The target is the helix-turn-helix (HTH) domain of a molybdenum-binding protein from Desulfovibrionaceae. Its site is mostly helical, mixing nonpolar patches with acidic side chains, and is bordered by a basic loop near the N-terminus.

Target sequence: MKQERFKLRLKLWIDADGENAFGPGSAALLKGVEETGSLAGAARALGMSYRAAWGRVRKIEARLGEAVLRKRGGNKAGYELTARGHAMLVAYEALFEEMDTLAQARFQELFASPESAGRVRDE

The starting binder is a nanobody, numbered sequentially along its chain: QVQLVESGGGLVQAGDSLRLSCAASGRIFTLYRFGWFRQAPGKERERVASISYRSGRTDYADSVKGRFTISRDNAKRTLYLQMNTLKPEDTAVYYCAAADFSNDDYWGQGTQVTVSS

This is the structural model for those sequences.
């Protein structure tokens, strides 16, 4: 694989009252719960302790003032996203995708690279 | 880190169809946007198609629009490229790629597609 010398990385997070409320780590954790059906499964997939994963959830919920996880209904063990948690995740995905697309295009323009292959890969 | 393995390449004739697969292992599959890229001998690597995290929003290079379809199966942790009406100029090594919210890029090793006239 050809390796670019310079690469734009974007980190995007949302503050609430000056404190980090939702960002890449939060999004990854909620995606993990959505995919695995449990916070423990999400934590394992992300290389986090279960305690650390819960700490992050509690910070998100404290900053939002609303729950983002709930226990799964019926006979199932584990957790699922609340409607609020799901809405936050979907909105974050859309925002990040739109901003990353713009940032990558602007990076190529301002830093003028003859090997524009990186732009195509970095959409 | 996610590992990506392409499969489904081969030798076909012009007009044929071929379906490429990309199996993802490791981290959470739904964390990633995915794309297919290709590189023909002596040419620069080019983007063929891309697909978003959840919505399945897709985008295609003009040269393949209408002929190729990207899709993802989150349950099987697999990315696909359906290639219809293949042409000799589609001959290339095809790579799948993934990007997360930190814009870390992950690439497969590639699978050869050869389209004879």
């Amino acid at each position: 694989m050809k390796q670019e010398r310079f690469k734009l990385r974007l980190k995007l997070w949302i503050d609430a009252d000056g404190e980090n409320a939702f960002g890449p780590g939060s999004a990854a954790l909620l995606k993990g719960v959505e995919e695995t059906g449990s916070l423990a499964g999400a934590a394992r997939a992300l290389g986090m302790s279960y305690r650390a994963a819960w700490g992050r959830v509690r910070k998100i919920e404290a900053r939002l003032g609303e729950a983002v996880l709930r226990k799964r209904g019926g006979n199932k063990a584990g957790y699922e996203l609340t409607a609020r948690g799901h809405a936050m995740l979907v909105a974050y995905e859309a925002l990040f995708e739109e901003m990353d697309t713009l940032a990558q295009a602007r990076f190529q323009e301002l830093f003028a690279s003859p090997e524009s292959a990186g732009r195509v890969r970095d959409e | 880190q996610v590992q990506l393995v392409e499969s489904g390449g081969g030798l076909v004739q012009a007009g044929d169809s071929l379906r490429l697969s990309c199996a993802a292992s490791g981290r959470i599959f739904t964390l990633y946007r995915f794309g297919w890229f290709r590189q023909a001998p002596g040419k620069e690597r080019e983007r063929v198609a891309s697909i978003s995290y959840r919505s399945g929003r897709t985008d295609y290079a003009d040269s393949v629009k209408g002929r190729f379809t990207i899709s993802r199966d989150n349950a099987k942790r697999t990315l696909y490229l359906q290639m219809n009406t293949l042409k000799p100029e589609d001959t290339a090594v095809y790579y799948c790629a993934a990007a997360d919210f930190s814009n870390d890029d992950y690439w497969g090793q590639g699978t050869q597609v050869t389209v004879s006239s």

Initially, the binder's CDR1 lies against target K31, G32 and E35 and extends toward E97 and D100. CDR2 faces target E34, E93 and E97, while CDR3 covers P24, Y92 and F96 and reaches K7 and R9. All structures and effects described here come from comparing computed models, with nothing measured. Each trial mutates the parent sequence, meaning the best design so far, and is judged against it.

The first trial combines L31V/S50N/R54Q/F101L, and the modelled interface deteriorates. In CDR2, Q54 gives up the arginine's salt bridges to target E34 and E93, while position 50 has no stable contact before or after. In CDR3, L101 still meets target P24, Y92 and F96 but loses A27, K31 and E93. These losses may outweigh the contact that V31 in CDR1 adds with target K31, though no mutation is tested alone. The parent sequence stays.

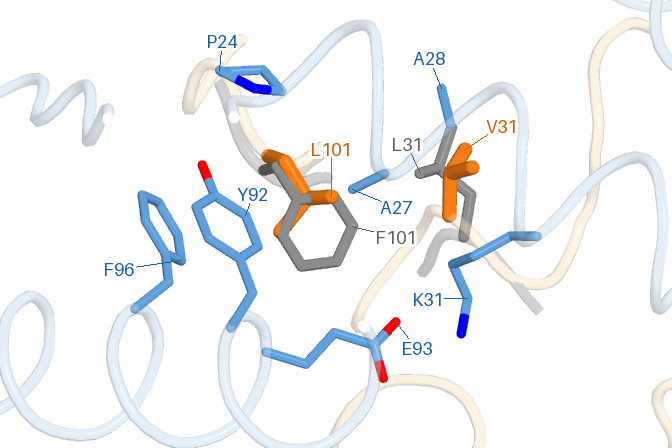
F101L and L31V near target P24, A28, K31, Y92 and F96, with old side chains in gray, new ones in orange and target residues in blue. Each close-up shows one of several predicted models, with close polar atoms joined by dashes; the description keeps to bonds found in a majority of the models.

R33I, in CDR1, leaves the modelled interaction about as strong as before and is not kept. The arginine touches target E97 and pairs with D100, whereas isoleucine holds no lasting contact. The binder shifts, and new contacts from its R27 and F29 may compensate.

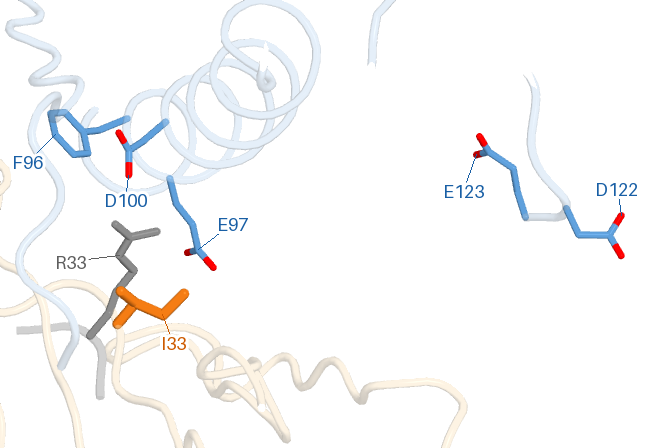
R33I with target F96, E97 and D100.

With Y32R/R54Y/F101Y/S102N, the modelled interface improves, and this becomes the parent sequence. In CDR1, Y32 had no stable partner, but R32 lies against target F96 and forms salt bridges with E97 and D100. Y54 trades the arginine's salt bridges for a seat among target K31, E34, H86, L89 and V90, hydrogen bonding to E34 and H86. Y101 keeps much of the phenylalanine's nonpolar patch, and N102 adds a backbone hydrogen bond with target R9. The binder also shifts, with F29 replacing I28 against target G32 and A45. This trial alone cannot apportion the credit.

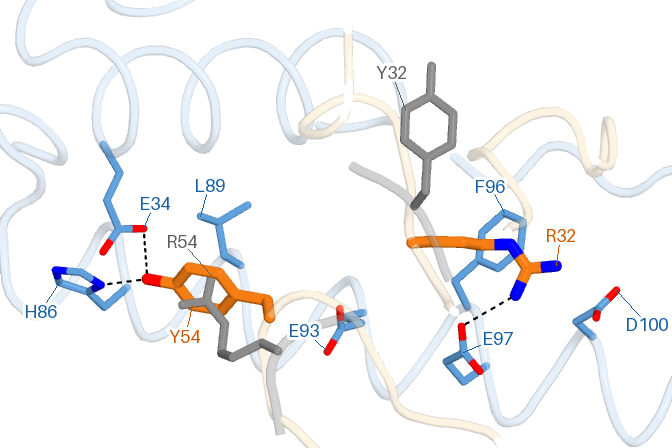
R54Y and Y32R with target E34, H86, L89, F96, E97 and D100.

N103G, in CDR3, makes the modelled interaction stronger and is carried forward. The asparagine's hydrogen bond to target D100 gives way to a backbone hydrogen bond with K7. Glycine allows backbone angles that other residues disfavor, which may let CDR3 settle against the target's basic loop.

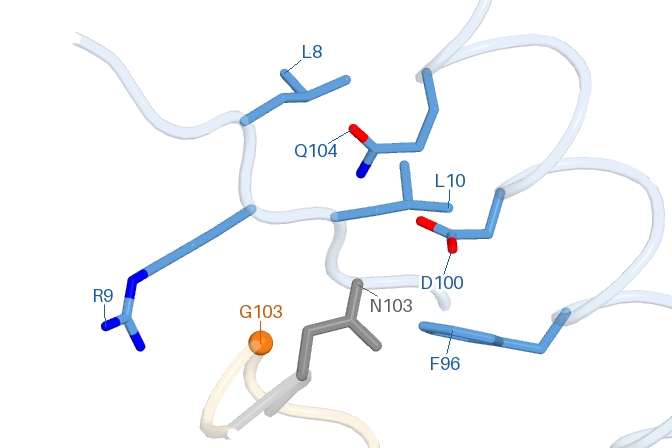
N103G with target L8, R9, L10 and D100.

After D105Q, also in CDR3, the modelled interface is essentially unchanged, and the parent sequence stands. The aspartate's salt bridge to target K7 dwindles to a glancing contact. That pair apparently contributes little, as is common where water competes for charged groups.

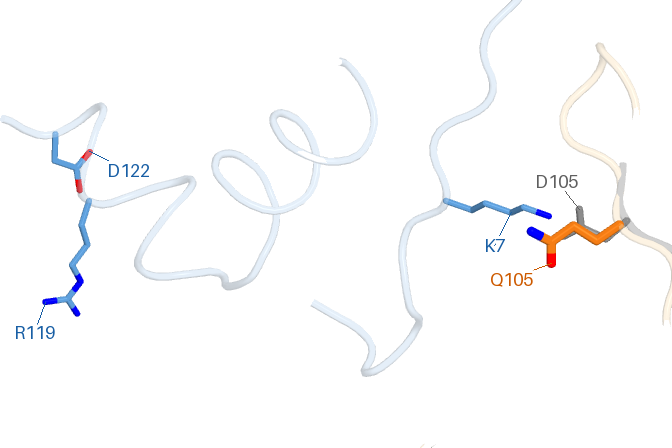
D105Q with target K7, R119 and D122.

The revertant R32Y is expected to be a weaker binder and is set aside. Tyrosine still lies against target F96 and also touches E97, but it offers D100 a neutral hydrogen bond in place of a salt bridge. Binder D105 also loses its pairing with target K7. The acidic patch seems to prefer a positive charge here.

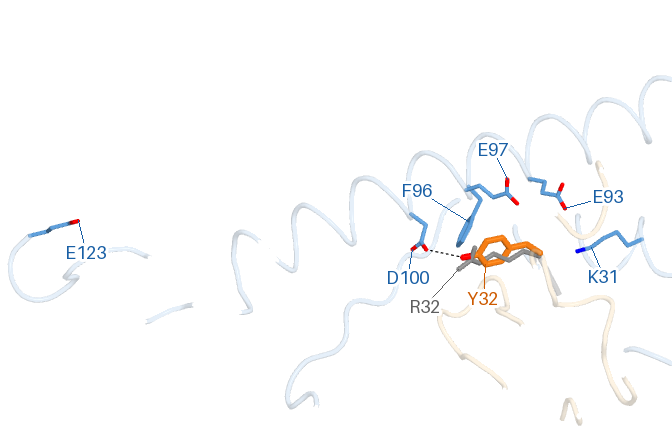
R32Y with target F96, E97 and D100.

Another reversion, Y54R, weakens the modelled interaction, so the tyrosine stays. Arginine restores salt bridges to target E34 and E93 and still touches L89 and V90, but it loses K31 and H86. Neighboring binder residues S52 and Y53 lose hydrogen bonds too. Filling this partly nonpolar spot appears to matter more than matching the nearby charges.

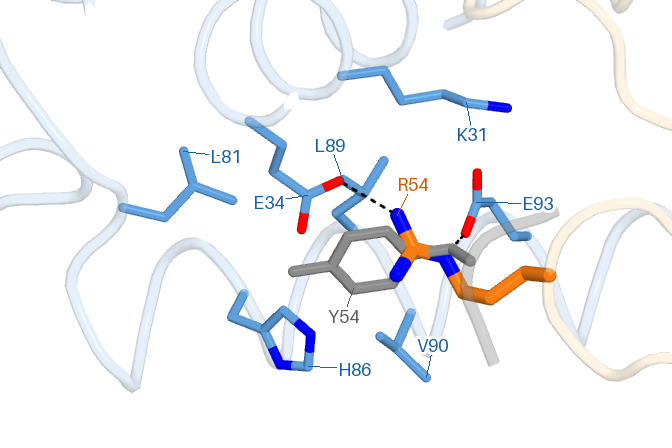
Y54R with target K31, E34, H86, L89, V90 and E93.

Y54H makes the modelled interface deteriorate sharply and is discarded. Histidine keeps the hydrogen bond to target E34 and the contacts with K31 and L89, but no longer reaches H86 or V90. Binder F29 and S55 also lose hydrogen bonds. The smaller ring probably lacks tyrosine's reach, without arginine's salt bridges to soften the loss.

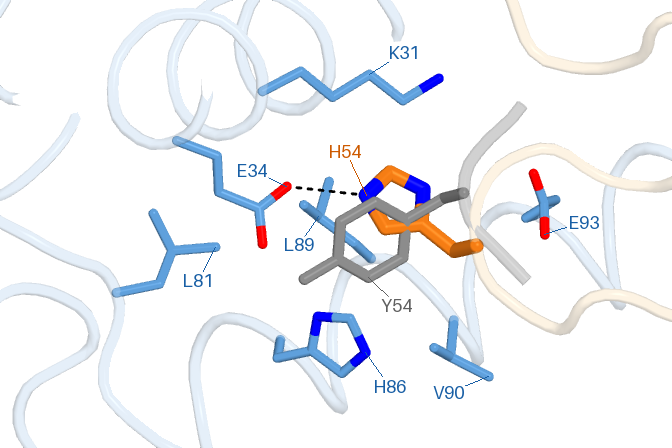
Y54H with target K31, E34, H86, L89 and V90.

For R32Y/S55R/R57S/D105E, the modelled interaction gets much weaker, leaving the parent sequence in place. The binder shifts, and Y32 now holds no stable contact with the target. In CDR2, R55 loses the serine's hydrogen bonds to target E93, and S57 drops a marginal contact with E97 and E98. E105 only grazes target K7. R32Y was already unfavorable alone, but the further loss cannot be assigned to any one of the other mutations.

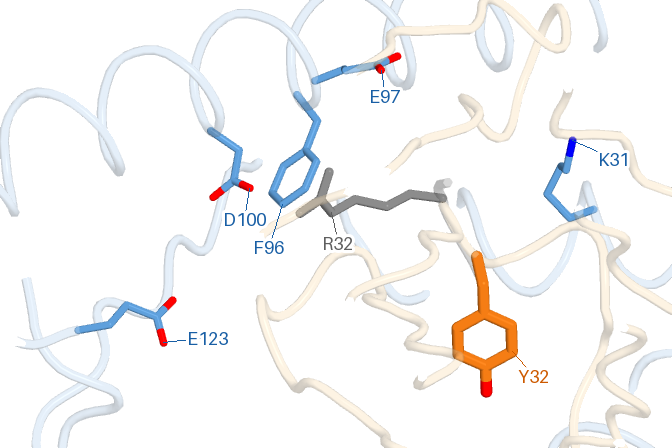
R32Y with target K31, F96, E97 and D100.

R33A makes no appreciable difference to the modelled interface and is not adopted. Alanine removes the salt bridge to target E97 and puts nothing in its place. Together with R33I, this suggests that R33 is dispensable, even though it faces the same acidic patch as R32.

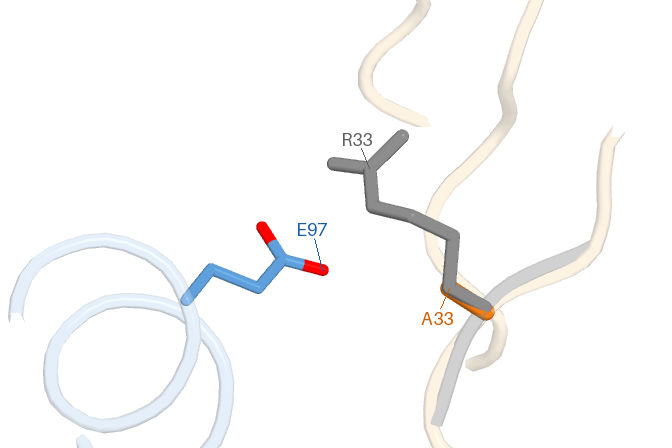
R33A with target E97.

With S52G, in CDR2, the design is expected to be a weaker binder, so the parent sequence remains. Serine hydrogen bonds to target E97, while glycine merely brushes E93. Removing the side chain probably leaves this stretch of target helix poorly engaged.

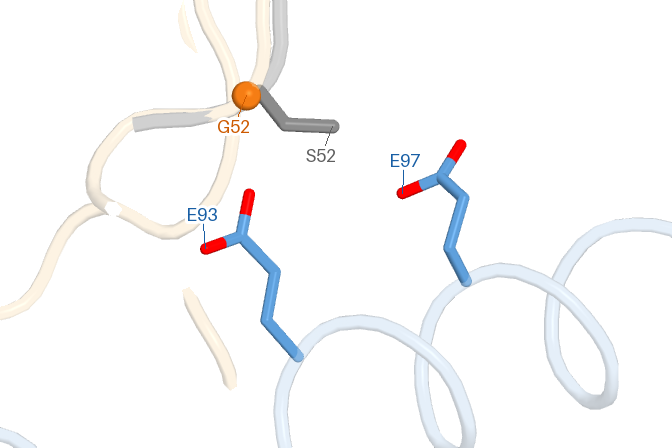
S52G with target E93 and E97.

D59S, also in CDR2, leaves the modelled interaction much as it was and is not retained. A faint contact with target E123 becomes a faint one with D122. The position seems peripheral, facing only the target's C-terminal tail.

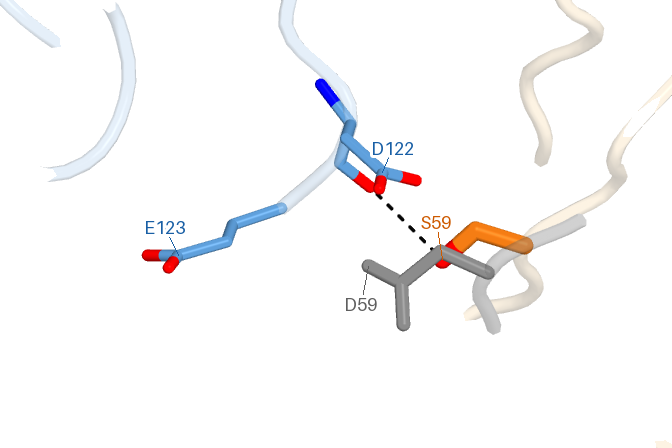
D59S with target D122 and E123.

On introducing S52W, the modelled interface improves, giving a new parent sequence. Tryptophan gives up the hydrogen bond to target E97 but spreads across E93, A94 and E97. Elsewhere, binder R33 pairs with target D100, and framework residues R72 and N74 engage E35. Given the glycine result, the position seems to reward contact with the helix, and a broad ring covering alanine and the glutamates' aliphatic stems offers more than a hydroxyl does.

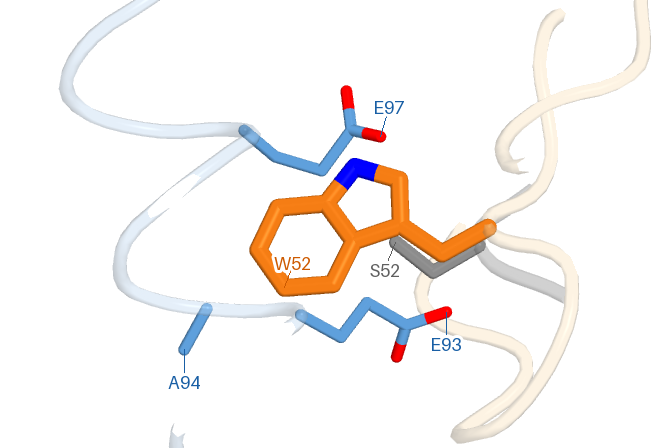
S52W with target E93, A94 and E97.

L31E/S55N/Y101M/D104E is expected to be a far weaker binder and is dropped. No reliable binding arrangement emerges, so the new contacts cannot be read. In the parent sequence, L31 has a backbone hydrogen bond with target K31, S55 bonds to E93, Y101 covers P24, A27, Y92 and F96, and D104 pairs with R9. Disturbing any of these could contribute.

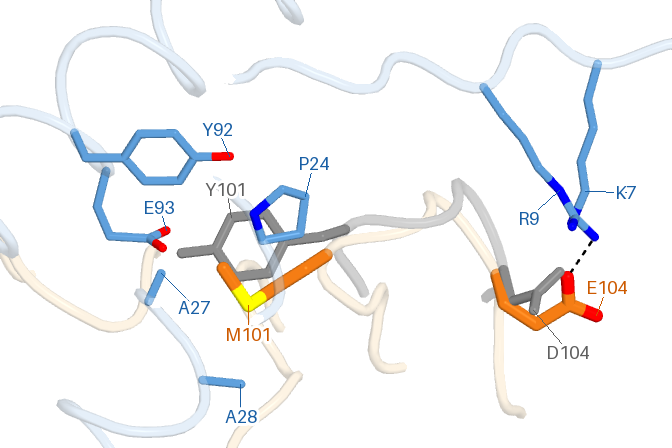
Y101M and D104E with target R9, P24, A27, Y92 and E93.

F29S, in CDR1, weakens the modelled interaction and is not carried forward. Phenylalanine covers target A28, G32, E35, T36 and A45. Serine hydrogen bonds to the backbone of A28 and stays close to K31, but leaves the rest uncovered, and binder R32 and R33 lose salt bridges. The small target residues here likely form a shallow hollow that suits a flat ring.

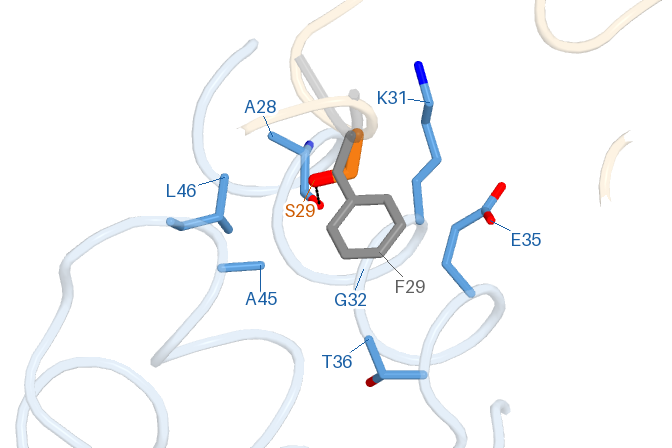
F29S with target A28, K31, G32, E35, T36 and A45.

Under R32Q, the modelled interface deteriorates greatly, and the parent sequence is retained. Glutamine still touches target F96 but cannot form the salt bridges to E97 and D100. The binder shifts, and W52 leaves target E93 and A94. Since neutral tyrosine and glutamine both keep F96 yet fare worse, the charge of R32 probably helps hold the whole arrangement in place.

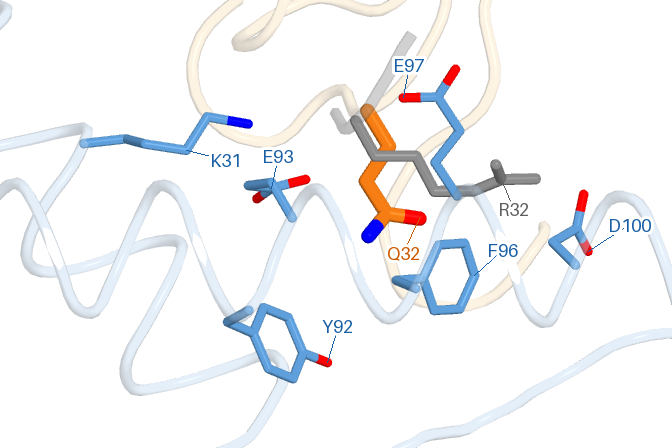
R32Q with target F96, E97 and D100.

The best design overall carries Y32R/S52W/R54Y/F101Y/S102N/N103G. Its interface is modelled with confidence, and it is expected to be a much stronger binder than the starting nanobody.

Final sequence: QVQLVESGGGLVQAGDSLRLSCAASGRIFTLRRFGWFRQAPGKERERVASIWYYSGRTDYADSVKGRFTISRDNAKRTLYLQMNTLKPEDTAVYYCAAADYNGDDYWGQGTQVTVSS

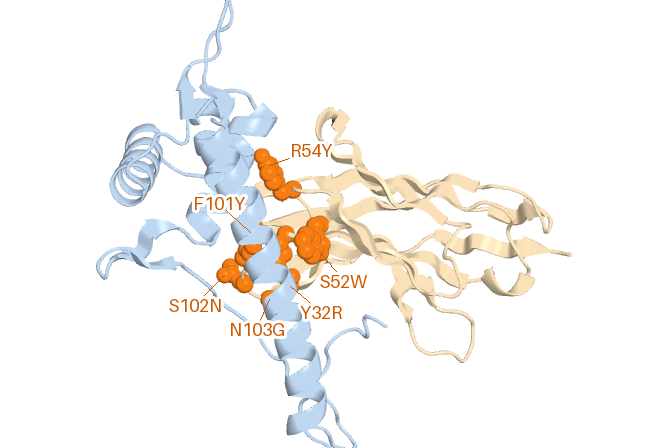
The final complex, with the target in pale blue, the binder in pale orange and side chains that differ from the start as orange spheres.

Against this target, the predictions favor a well-placed positive charge supported by large aromatic side chains. Binder position 32 does best with arginine, lying against target F96 and pairing with E97 and D100. Position 54 favors tyrosine, which reaches target L89 and V90 while hydrogen bonding to E34 and H86. Tryptophan at 52 covers the target helix around A94, and phenylalanine at 29 covers the surface around G32 and A45. Glycine at 103 suits the approach to the target's K7 loop. An aromatic residue at 101 and serine at 55 are sensible to keep, although they were only changed alongside other mutations.

The models disfavor neutral replacements at 32, arginine or histidine at 54, glycine at 52 and serine at 29. Binder positions 33, 59 and 105 tolerate the single mutations tried, even where a salt bridge disappears, so a charge pair in a model is not by itself evidence that a residue carries the interface.